Designing a nanobody against a bacterial cupin protein

The target is a bacterial cupin domain-containing protein, and the binder is a nanobody, a single antibody variable domain.

Target sequence: MKFAAEENSPWIPGQGYRKNILLTERDLHCPGTLVQIVVIEPRTSVGNHFHRRTTEVFHMLSGEGKMTIGGTEVDLARGDTITCEPGEIHNAVNTGDEPWRYIVFKTNVVLDDSVWL

Starting nanobody: AVQLQASGGGFVQPGGSLRLSCAASGFTSRRYSMGWFRQAPGKEREFVSAIRLSDGSTYYADSVKGRFTISRDNSKNTVYLQMNSLRAEDTATYYCAAARAFGTYNSELYAYWGQGTQVTVSS

Predicted complex (target, then binder):
């Protein structure tokens, strides 16, 4: 069993967000896998980008926001799940007054895989 | 379960107008978009228009921009398609549909479909 509490790991700033890596590929015994929490602060956004090989699965924990993935817009709230496939241009926008928190499962993770537009 | 009931189809001369209605029930949030697809005999189903229920944003296929207007009445859970300046090529079965997505004409993202209503434009 692996156990990860959010309070026991550091927050890492990114472009328009902060993230907290909970479980790594070593913890999961599966290369290219990652579990993290992402927070998008009120009235901020993550700009358009895509991943060459990585698949991302987003599951909403609290707050709400909008993702545009491959030109399709989806309003997301607690309990919603969505994927981003390799090559899909995507963003995330928190238009509200509360932090938007979601968990991210990643597969096929490789270094330097993100292309910012 | 989400249920969609389309109505308002009919026979009209070119240049005429029709108003389609789609009454919805069973939604648990306003994060749905509702819209219209159409299918003429021997052709693939094509996107017409959609409206986001949360904020009223609209999206139109290029072939209907300026002629068709989509609107909503949230108190009745009903979406309307006002079709003006109708042409023979608008003849089709019109389907109401709903999705948790907006800004797309991909019918696979629409989870709920109503029965079709026939629109016939002929002199």
């Amino acid at each position: 069993m692996k156990f990860a509490a959010e309070e026991n790991s550091p927050w890492i700033p990114g472009q328009g967000y902060r993230k907290n890596i909970l479980l790594t590929e070593r913890d999961l015994h599966c290369p290219g896998t990652l579990v993290q929490i992402v927070v998008i602060e009120p009235r901020t956004s993550v700009g358009n980008h895509f991943h060459r090989r990585t698949t991302e699965v987003f599951h909403m924990l609290s707050g709400e926001g909008k993702m545009t993935i491959g030109g399709t817009e989806v309003d997301l709230a607690r309990g919603d799940t969505i994927t981003c496939e390799p090559g899909e241009i995507h963003n995330a926008v928190n238009t509200g007054d509360e932090p938007w928190r979601y968990i991210v499962f990643k597969t096929n993770v490789v270094l330097d895989d993100s292309v910012w537009l | 379960a989400v249920q969609l009931q389309a109505s308002g189809g009919g026979f009209v001369q070119p240049g005429g107008s029709l108003r389609l209605s789609c009454a919805a029930s069973g939604f648990t949030s306003r994060r749905y978009s509702m819209g219209w697809f159409r299918q003429a005999p021997g052709k693939e189903r094509e996107f017409v228009s959609a409206i986001r229920l949360s904020d009223g944003s609209t999206y139109y296929a290029d072939s209907v921009k300026g002629r068709f207007t989509i609107s909503r009445d949230n108190s009745k859970n009903t979406v309307y398609l006002q079709m003006n300046s109708l042409r023979a090529e608008d003849t089709a079965t019109y389907y109401c549909a709903a999705a948790r997505a907006f800004g797309t004409y991909n019918s696979e993202l629409y989870a709920y479909w109503g029965q079709g209503t026939q629109v016939t434009v002929s002199s």

Numbering is sequential along each chain, not by antibody convention. The site on the target comprises strand residues Lys66, Thr72, Glu73, Val74, Asp75 and Asp80, with loop residues Glu64, Gly71 and Ala77. All structures and outcomes here are computed predictions, not laboratory measurements.

At the start, the nanobody uses all three binding loops. In CDR1, Arg31 rests against the target's Asp75 and Ala77. In CDR2, Arg52 forms salt bridges with Glu73 and Asp75. CDR3 meets the site mainly through Arg100, Phe102 and Thr104. Each trial makes one or more replacements in the parent sequence, meaning the best nanobody so far, and is compared with it.

Q: What does A101G/F102I do in CDR3?

A: Predicted affinity is lower, so the parent sequence stays. The binder's Ala101 lightly touches target Thr72, Glu73 and Val74, while Phe102 forms a backbone-to-backbone hydrogen bond with Glu73. The variant has no reliable pose. Flexible glycine or branched isoleucine might disturb that pairing, but their effects cannot be separated.

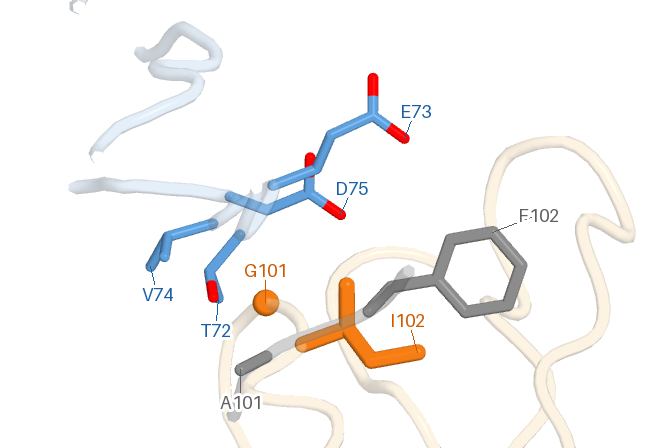
A101G/F102I, with old side chains in gray, new ones in orange, and target Thr72, Glu73, Val74 and Asp75 in blue. Dashes in these pictures mark polar contacts in a single prediction; the description keeps to bonds found in a majority of the models.

Q: How does F102L fare alone?

A: It lowers predicted affinity and is dropped. Leucine has the same backbone atoms that Phe102 uses to bond with target Glu73, yet the nanobody can no longer be placed with confidence. This suggests that the side chain matters too, perhaps by seating the loop against the strand.

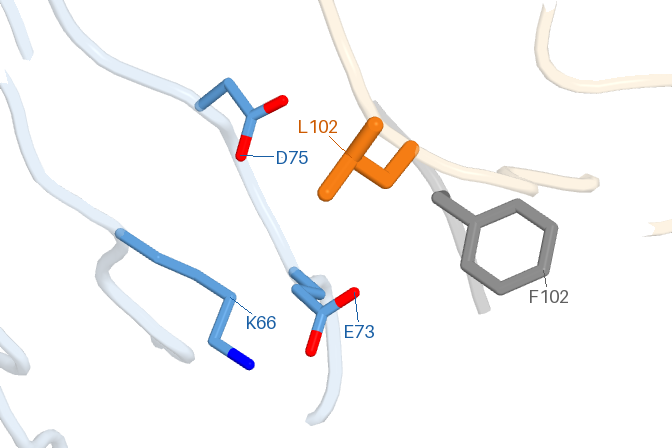
F102L beside target Lys66, Glu73 and Asp75.

Q: What happens with R100F/F102L/G103A in CDR3?

A: Predicted affinity is lower, and none is kept. The binder's Arg100 makes a salt bridge with target Asp80 and a hydrogen bond to the Asp75 backbone, neither of which a phenylalanine side chain can supply. Gly103 only grazes target Gly71. No dependable pose emerges, and F102L is already unfavorable alone, so the cost of the other two is unknown.

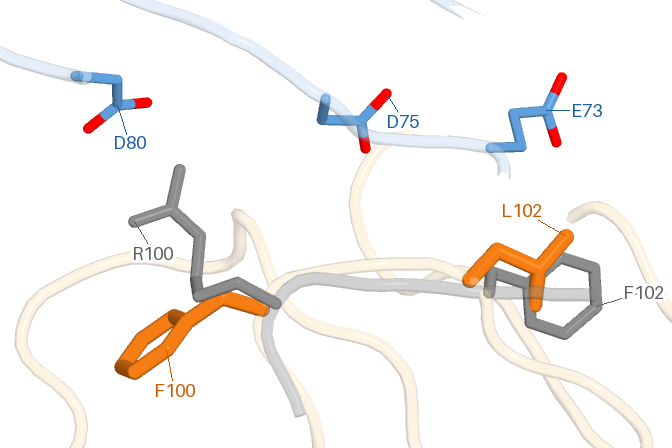
R100F/F102L with target Glu73, Asp75 and Asp80.

Q: What about R31Y/A101H/T104L, spanning CDR1 and CDR3?

A: The variant has lower predicted affinity and is set aside. It removes a positive charge beside target Asp75, puts a ring where alanine brushes Thr72 through Val74, and takes away a hydroxyl next to Thr72. Any of these could contribute, as the new contacts are unresolved.

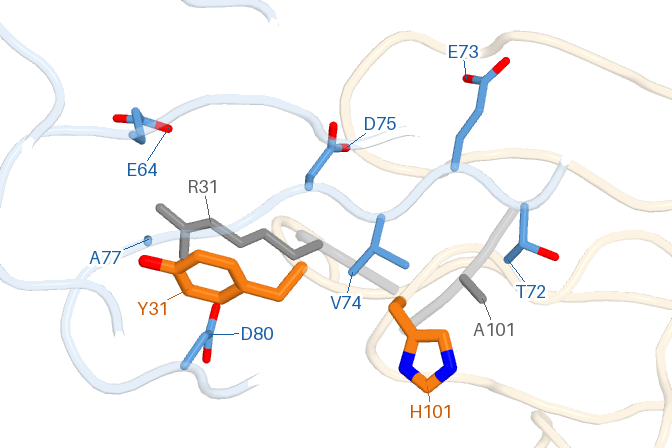
R31Y/A101H laid onto the parent's pose, near target Glu64, Thr72 through Asp75, Ala77 and Asp80.

Q: What is the effect of G103L?

A: Predicted affinity falls, so glycine stays. The binder's Gly103 has only a slight contact with target Gly71, and the leucine variant finds no clear placement. A bulky, purely hydrophobic side chain may be a poor neighbor for the target's charged Glu73.

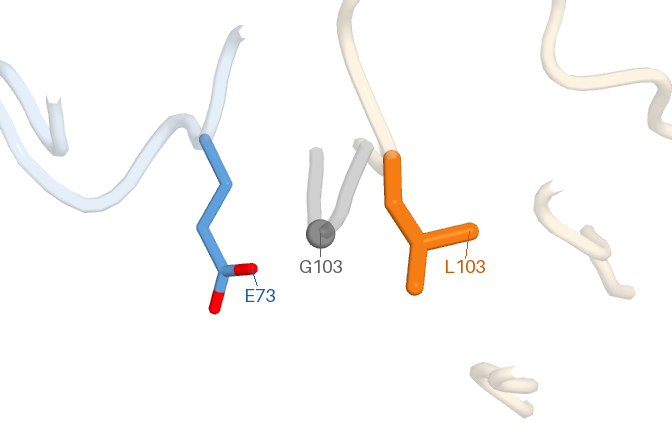
G103L laid onto the parent's pose beside target Glu73.

Q: How does R31W/R100M/T104N compare?

A: Its predicted affinity is lower, leaving the parent sequence unchanged. Both arginines lie against target Asp75, and Arg100 also pairs with Asp80. Losing their charges at an acidic site is a plausible cause. With the pose uncertain, the part played by asparagine near target Thr72 cannot be judged.

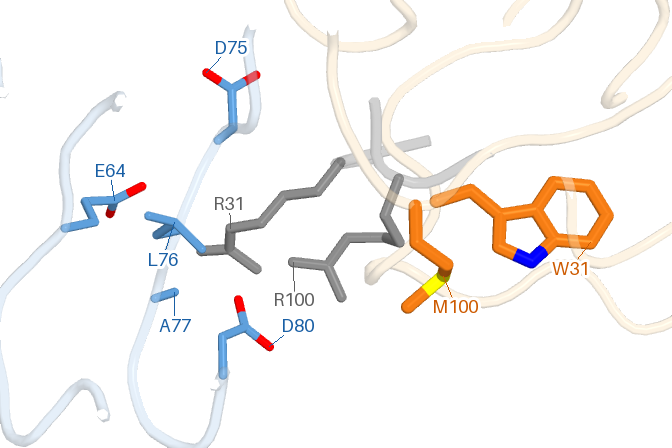
R31W/R100M laid onto the parent's pose, with target Glu64, Asp75, Leu76, Ala77 and Asp80.

Q: What follows from F102G/G103L?

A: Lower predicted affinity, and the pair is discarded. It strips the side chain from the residue paired with target Glu73 and repeats the leucine that is unfavorable alone. The loop may lose its fit to the strand, although there is no trustworthy pose to confirm this.

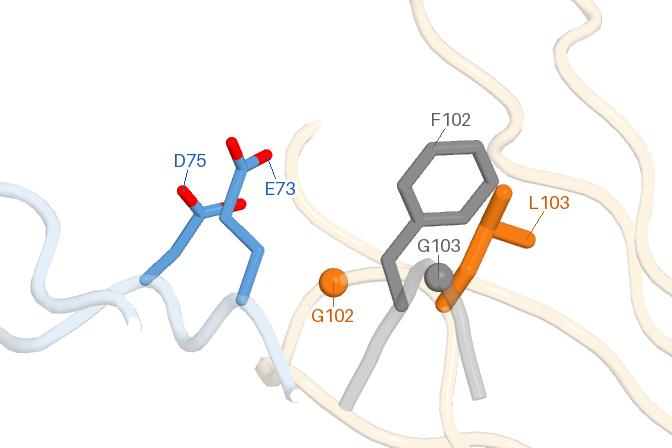
F102G/G103L near target Glu73 and Asp75.

Q: Farther along CDR3, what does L109T do?

A: Predicted affinity is lower, so leucine remains. The binder's Leu109 only skims target Thr72, yet the smaller, more polar threonine leaves the pose uncertain. So slight a contact does not explain the result.

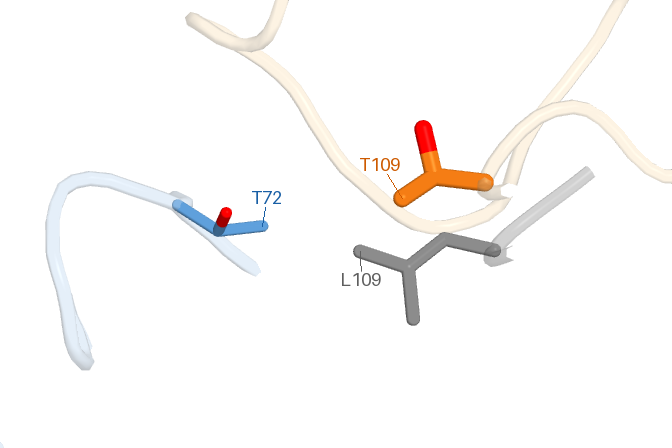
L109T beside target Thr72.

Q: What comes of R52P/G103P, in CDR2 and CDR3?

A: The pair gives lower predicted affinity and is not kept. Proline cannot reproduce the salt bridges from Arg52 to target Glu73 and Asp75. It also restricts the backbone, which could reshape either loop, including the stretch near target Gly71. No settled pose distinguishes these possibilities.

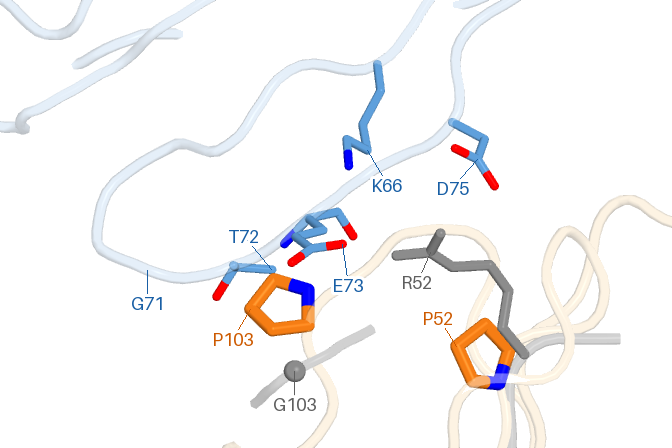
R52P/G103P laid onto the parent's pose, with target Lys66, Gly71, Thr72, Glu73 and Asp75.

Q: How does R52K/F102R fare?

A: Predicted affinity is lower, and the parent sequence stands. Lysine preserves the charge facing target Glu73 and Asp75, and arginine adds another where Phe102 pairs with the strand, but the variant cannot be reliably positioned. Given F102L, loss of phenylalanine is the likelier cause.

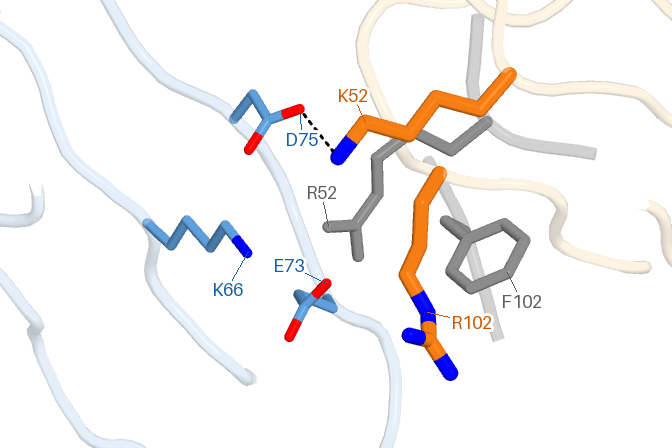
R52K/F102R with target Lys66, Glu73 and Asp75.

Q: What happens with R31L/L53W, in CDR1 and CDR2?

A: This lowers predicted affinity, and both are dropped. Leucine removes the charge of Arg31, which lies against target Asp75 and Ala77. Tryptophan adds bulk where Leu53 has no consistent target contact. Either might be responsible, and the variant's own contacts are unclear.

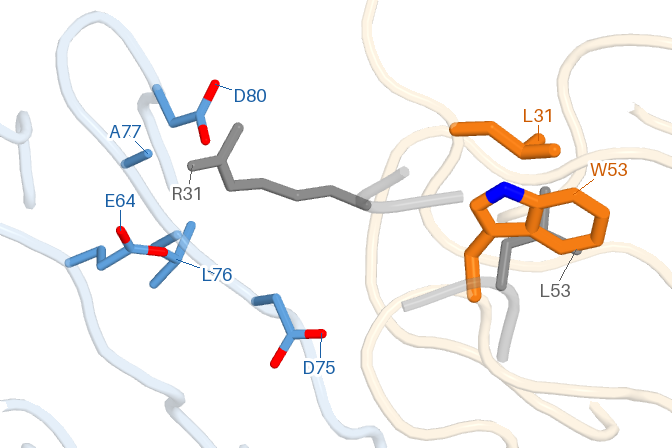
R31L/L53W laid onto the parent's pose, near target Glu64, Asp75, Leu76, Ala77 and Asp80.

Q: What about S54R/R100K/F102S?

A: Predicted affinity is lower, so none carries forward. In the parent sequence, Ser54 grazes target Asp75, Arg100 bonds with Asp75 and Asp80, and Phe102 pairs with Glu73. The variant lacks a convincing pose. Lysine may not match arginine's reach and hydrogen bonding, but losing phenylalanine could be enough.

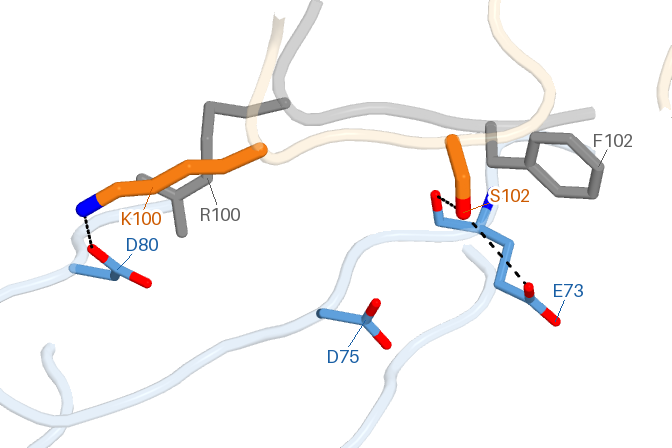
R100K/F102S beside target Glu73, Asp75 and Asp80.

Q: What does F102T do by itself?

A: It gives lower predicted affinity, and phenylalanine stays. The backbone pairing with target Glu73 gives way to an uncertain placement. Neither small, polar threonine nor hydrophobic leucine stands in for Phe102, which points to the size and shape of its ring.

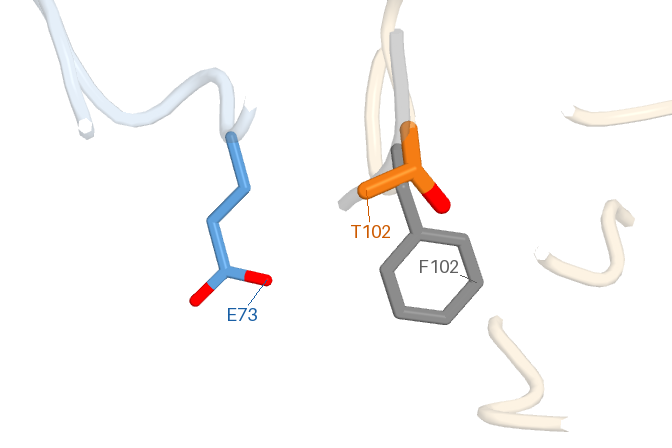
F102T next to target Glu73.

Q: What is the effect of S54K in CDR2?

A: Predicted affinity is higher, and this variant becomes the parent sequence. Serine hardly reaches target Asp75, whereas lysine lies against it and forms a salt bridge. As this is the only replacement, the gain belongs to it, probably because the longer side chain brings a positive charge to the carboxylate.

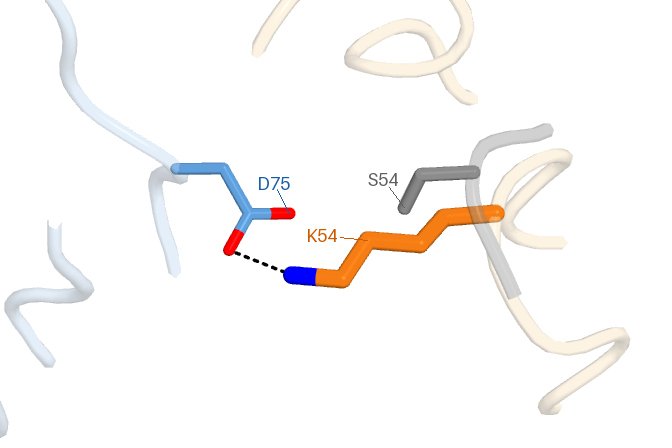
S54K next to target Asp75.

Q: With Lys54 in place, how does A101L/G103K/Y105T fare in CDR3?

A: Predicted affinity is higher, and all three join the parent sequence. Leu101 nestles against target Thr72 and Val74, which alanine only brushes. Where glycine skims Gly71 and Thr72, Lys103 lies along Glu73 and forms a salt bridge with it. Position 105 has no consistent target contact before or after. Elsewhere, the binder's Arg52 loses its salt bridge to Glu73 and gains one to Asp75 relative to this parent, while Thr104 loosens against Thr72. Better hydrophobic packing and charge pairing plausibly account for the gain, though no replacement is isolated.

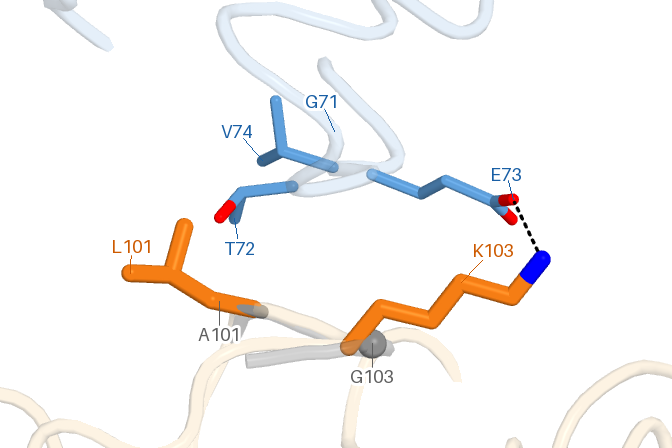
A101L/G103K with target Gly71, Thr72, Glu73 and Val74.

Q: What follows from L101A/F102Y/K103L?

A: Predicted affinity is much lower, so the parent sequence is retained. Alanine shortens the side chain covering target Thr72 and Val74, and leucine cannot form Lys103's salt bridge to Glu73. Tyrosine adds a hydroxyl to Phe102, which in this parent both bonds to and rests against Glu73. No reliable pose remains, and all three may share the cost.

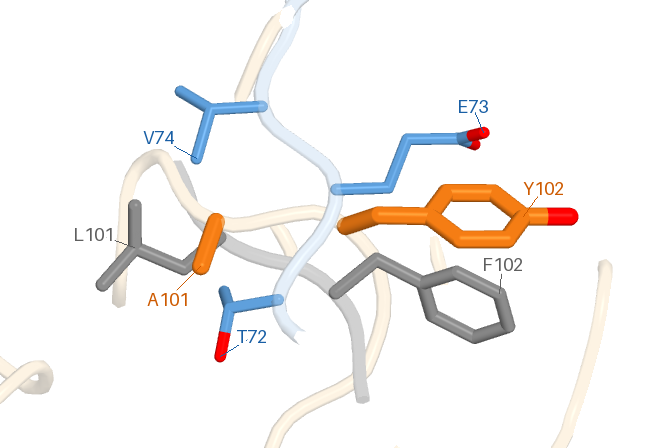
L101A/F102Y near target Thr72, Glu73 and Val74.

Q: How does L101Y/F102W compare?

A: Its predicted affinity is far lower, and it is discarded. Larger aromatic side chains replace the leucine on target Thr72 and Val74 and the phenylalanine on Glu73. They may crowd the loop away from the strand, but the placement is too uncertain to show this or to single out either one.

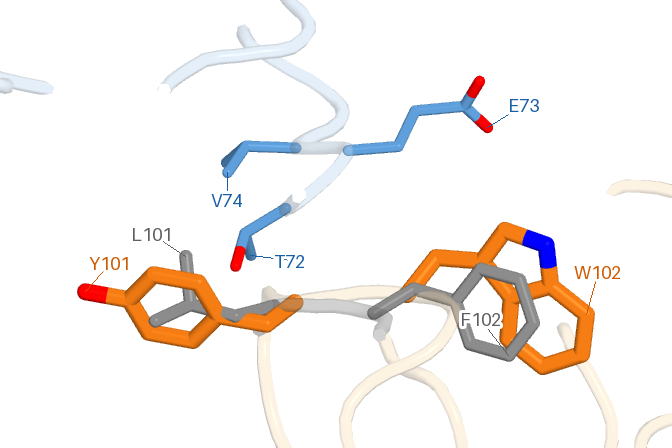
L101Y/F102W beside target Thr72, Glu73 and Val74.

Q: What does R52K/T104Q do?

A: Predicted affinity is higher, and both replacements are kept. In the parent sequence, Arg52 forms a salt bridge with target Asp75. Lys52 pairs with both Glu73 and Asp75, though it too sits near the like charge of target Lys66. Gln104 makes a hydrogen bond to Thr72, which the shorter threonine only grazes. Either change could supply the gain. The result also supports the idea that F102R is the costly half of R52K/F102R, although that trial has a different parent.

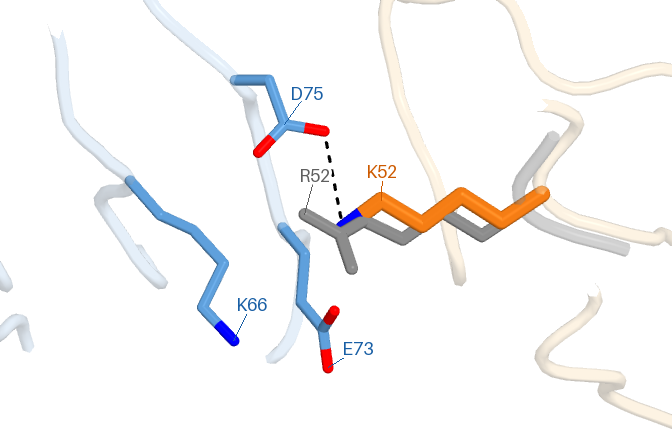
R52K with target Lys66, Glu73 and Asp75.

The best design overall carries R52K/S54K/A101L/G103K/T104Q/Y105T. Its predicted affinity is much higher than that of the starting nanobody, and its interface is modelled with moderate confidence.

Final nanobody: AVQLQASGGGFVQPGGSLRLSCAASGFTSRRYSMGWFRQAPGKEREFVSAIKLKDGSTYYADSVKGRFTISRDNSKNTVYLQMNSLRAEDTATYYCAAARLFKQTNSELYAYWGQGTQVTVSS

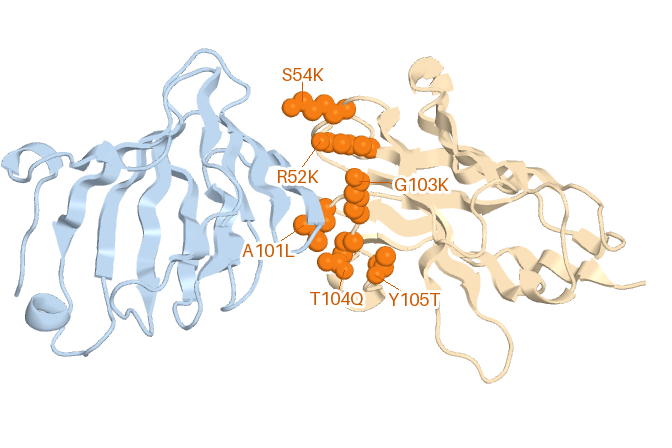
The whole final complex, with the target in pale blue, the binder in pale orange, and side chains that differ from the start as orange spheres.

Q: What does this target want from a binder?

A: The predictions favor a CDR3 fitted along the target strand from Thr72 to Asp75. The binder's Phe102 pairs with the Glu73 backbone and rests against that residue. Every variant replacing it has lower predicted affinity, though only leucine and threonine are tested alone. Around it, the favored combination has a medium-sized hydrophobic side chain, Leu101, over Thr72 and Val74, and a long polar one, Gln104, hydrogen-bonded to Thr72.

They also favor positive side chains that reach the target's acids. In the final model, binder Arg31 pairs with Glu64, Lys52 with Glu73 and Asp75, Arg100 with Asp80, and Lys103 with Glu73. Arg100 also bonds to the Asp75 backbone. Lysine at position 54 is the only replacement shown to raise predicted affinity alone, although its salt bridge to Asp75 is not among the final model's main contacts.

The predictions argue most directly against replacing Phe102, putting leucine at 103, or changing Leu109 to threonine. Combined replacements give weaker grounds for avoiding uncharged residues at 31 and 100, rings at 101, and proline at 52 and 103. Added positive charge appears to help when the loop's fit to the strand is preserved.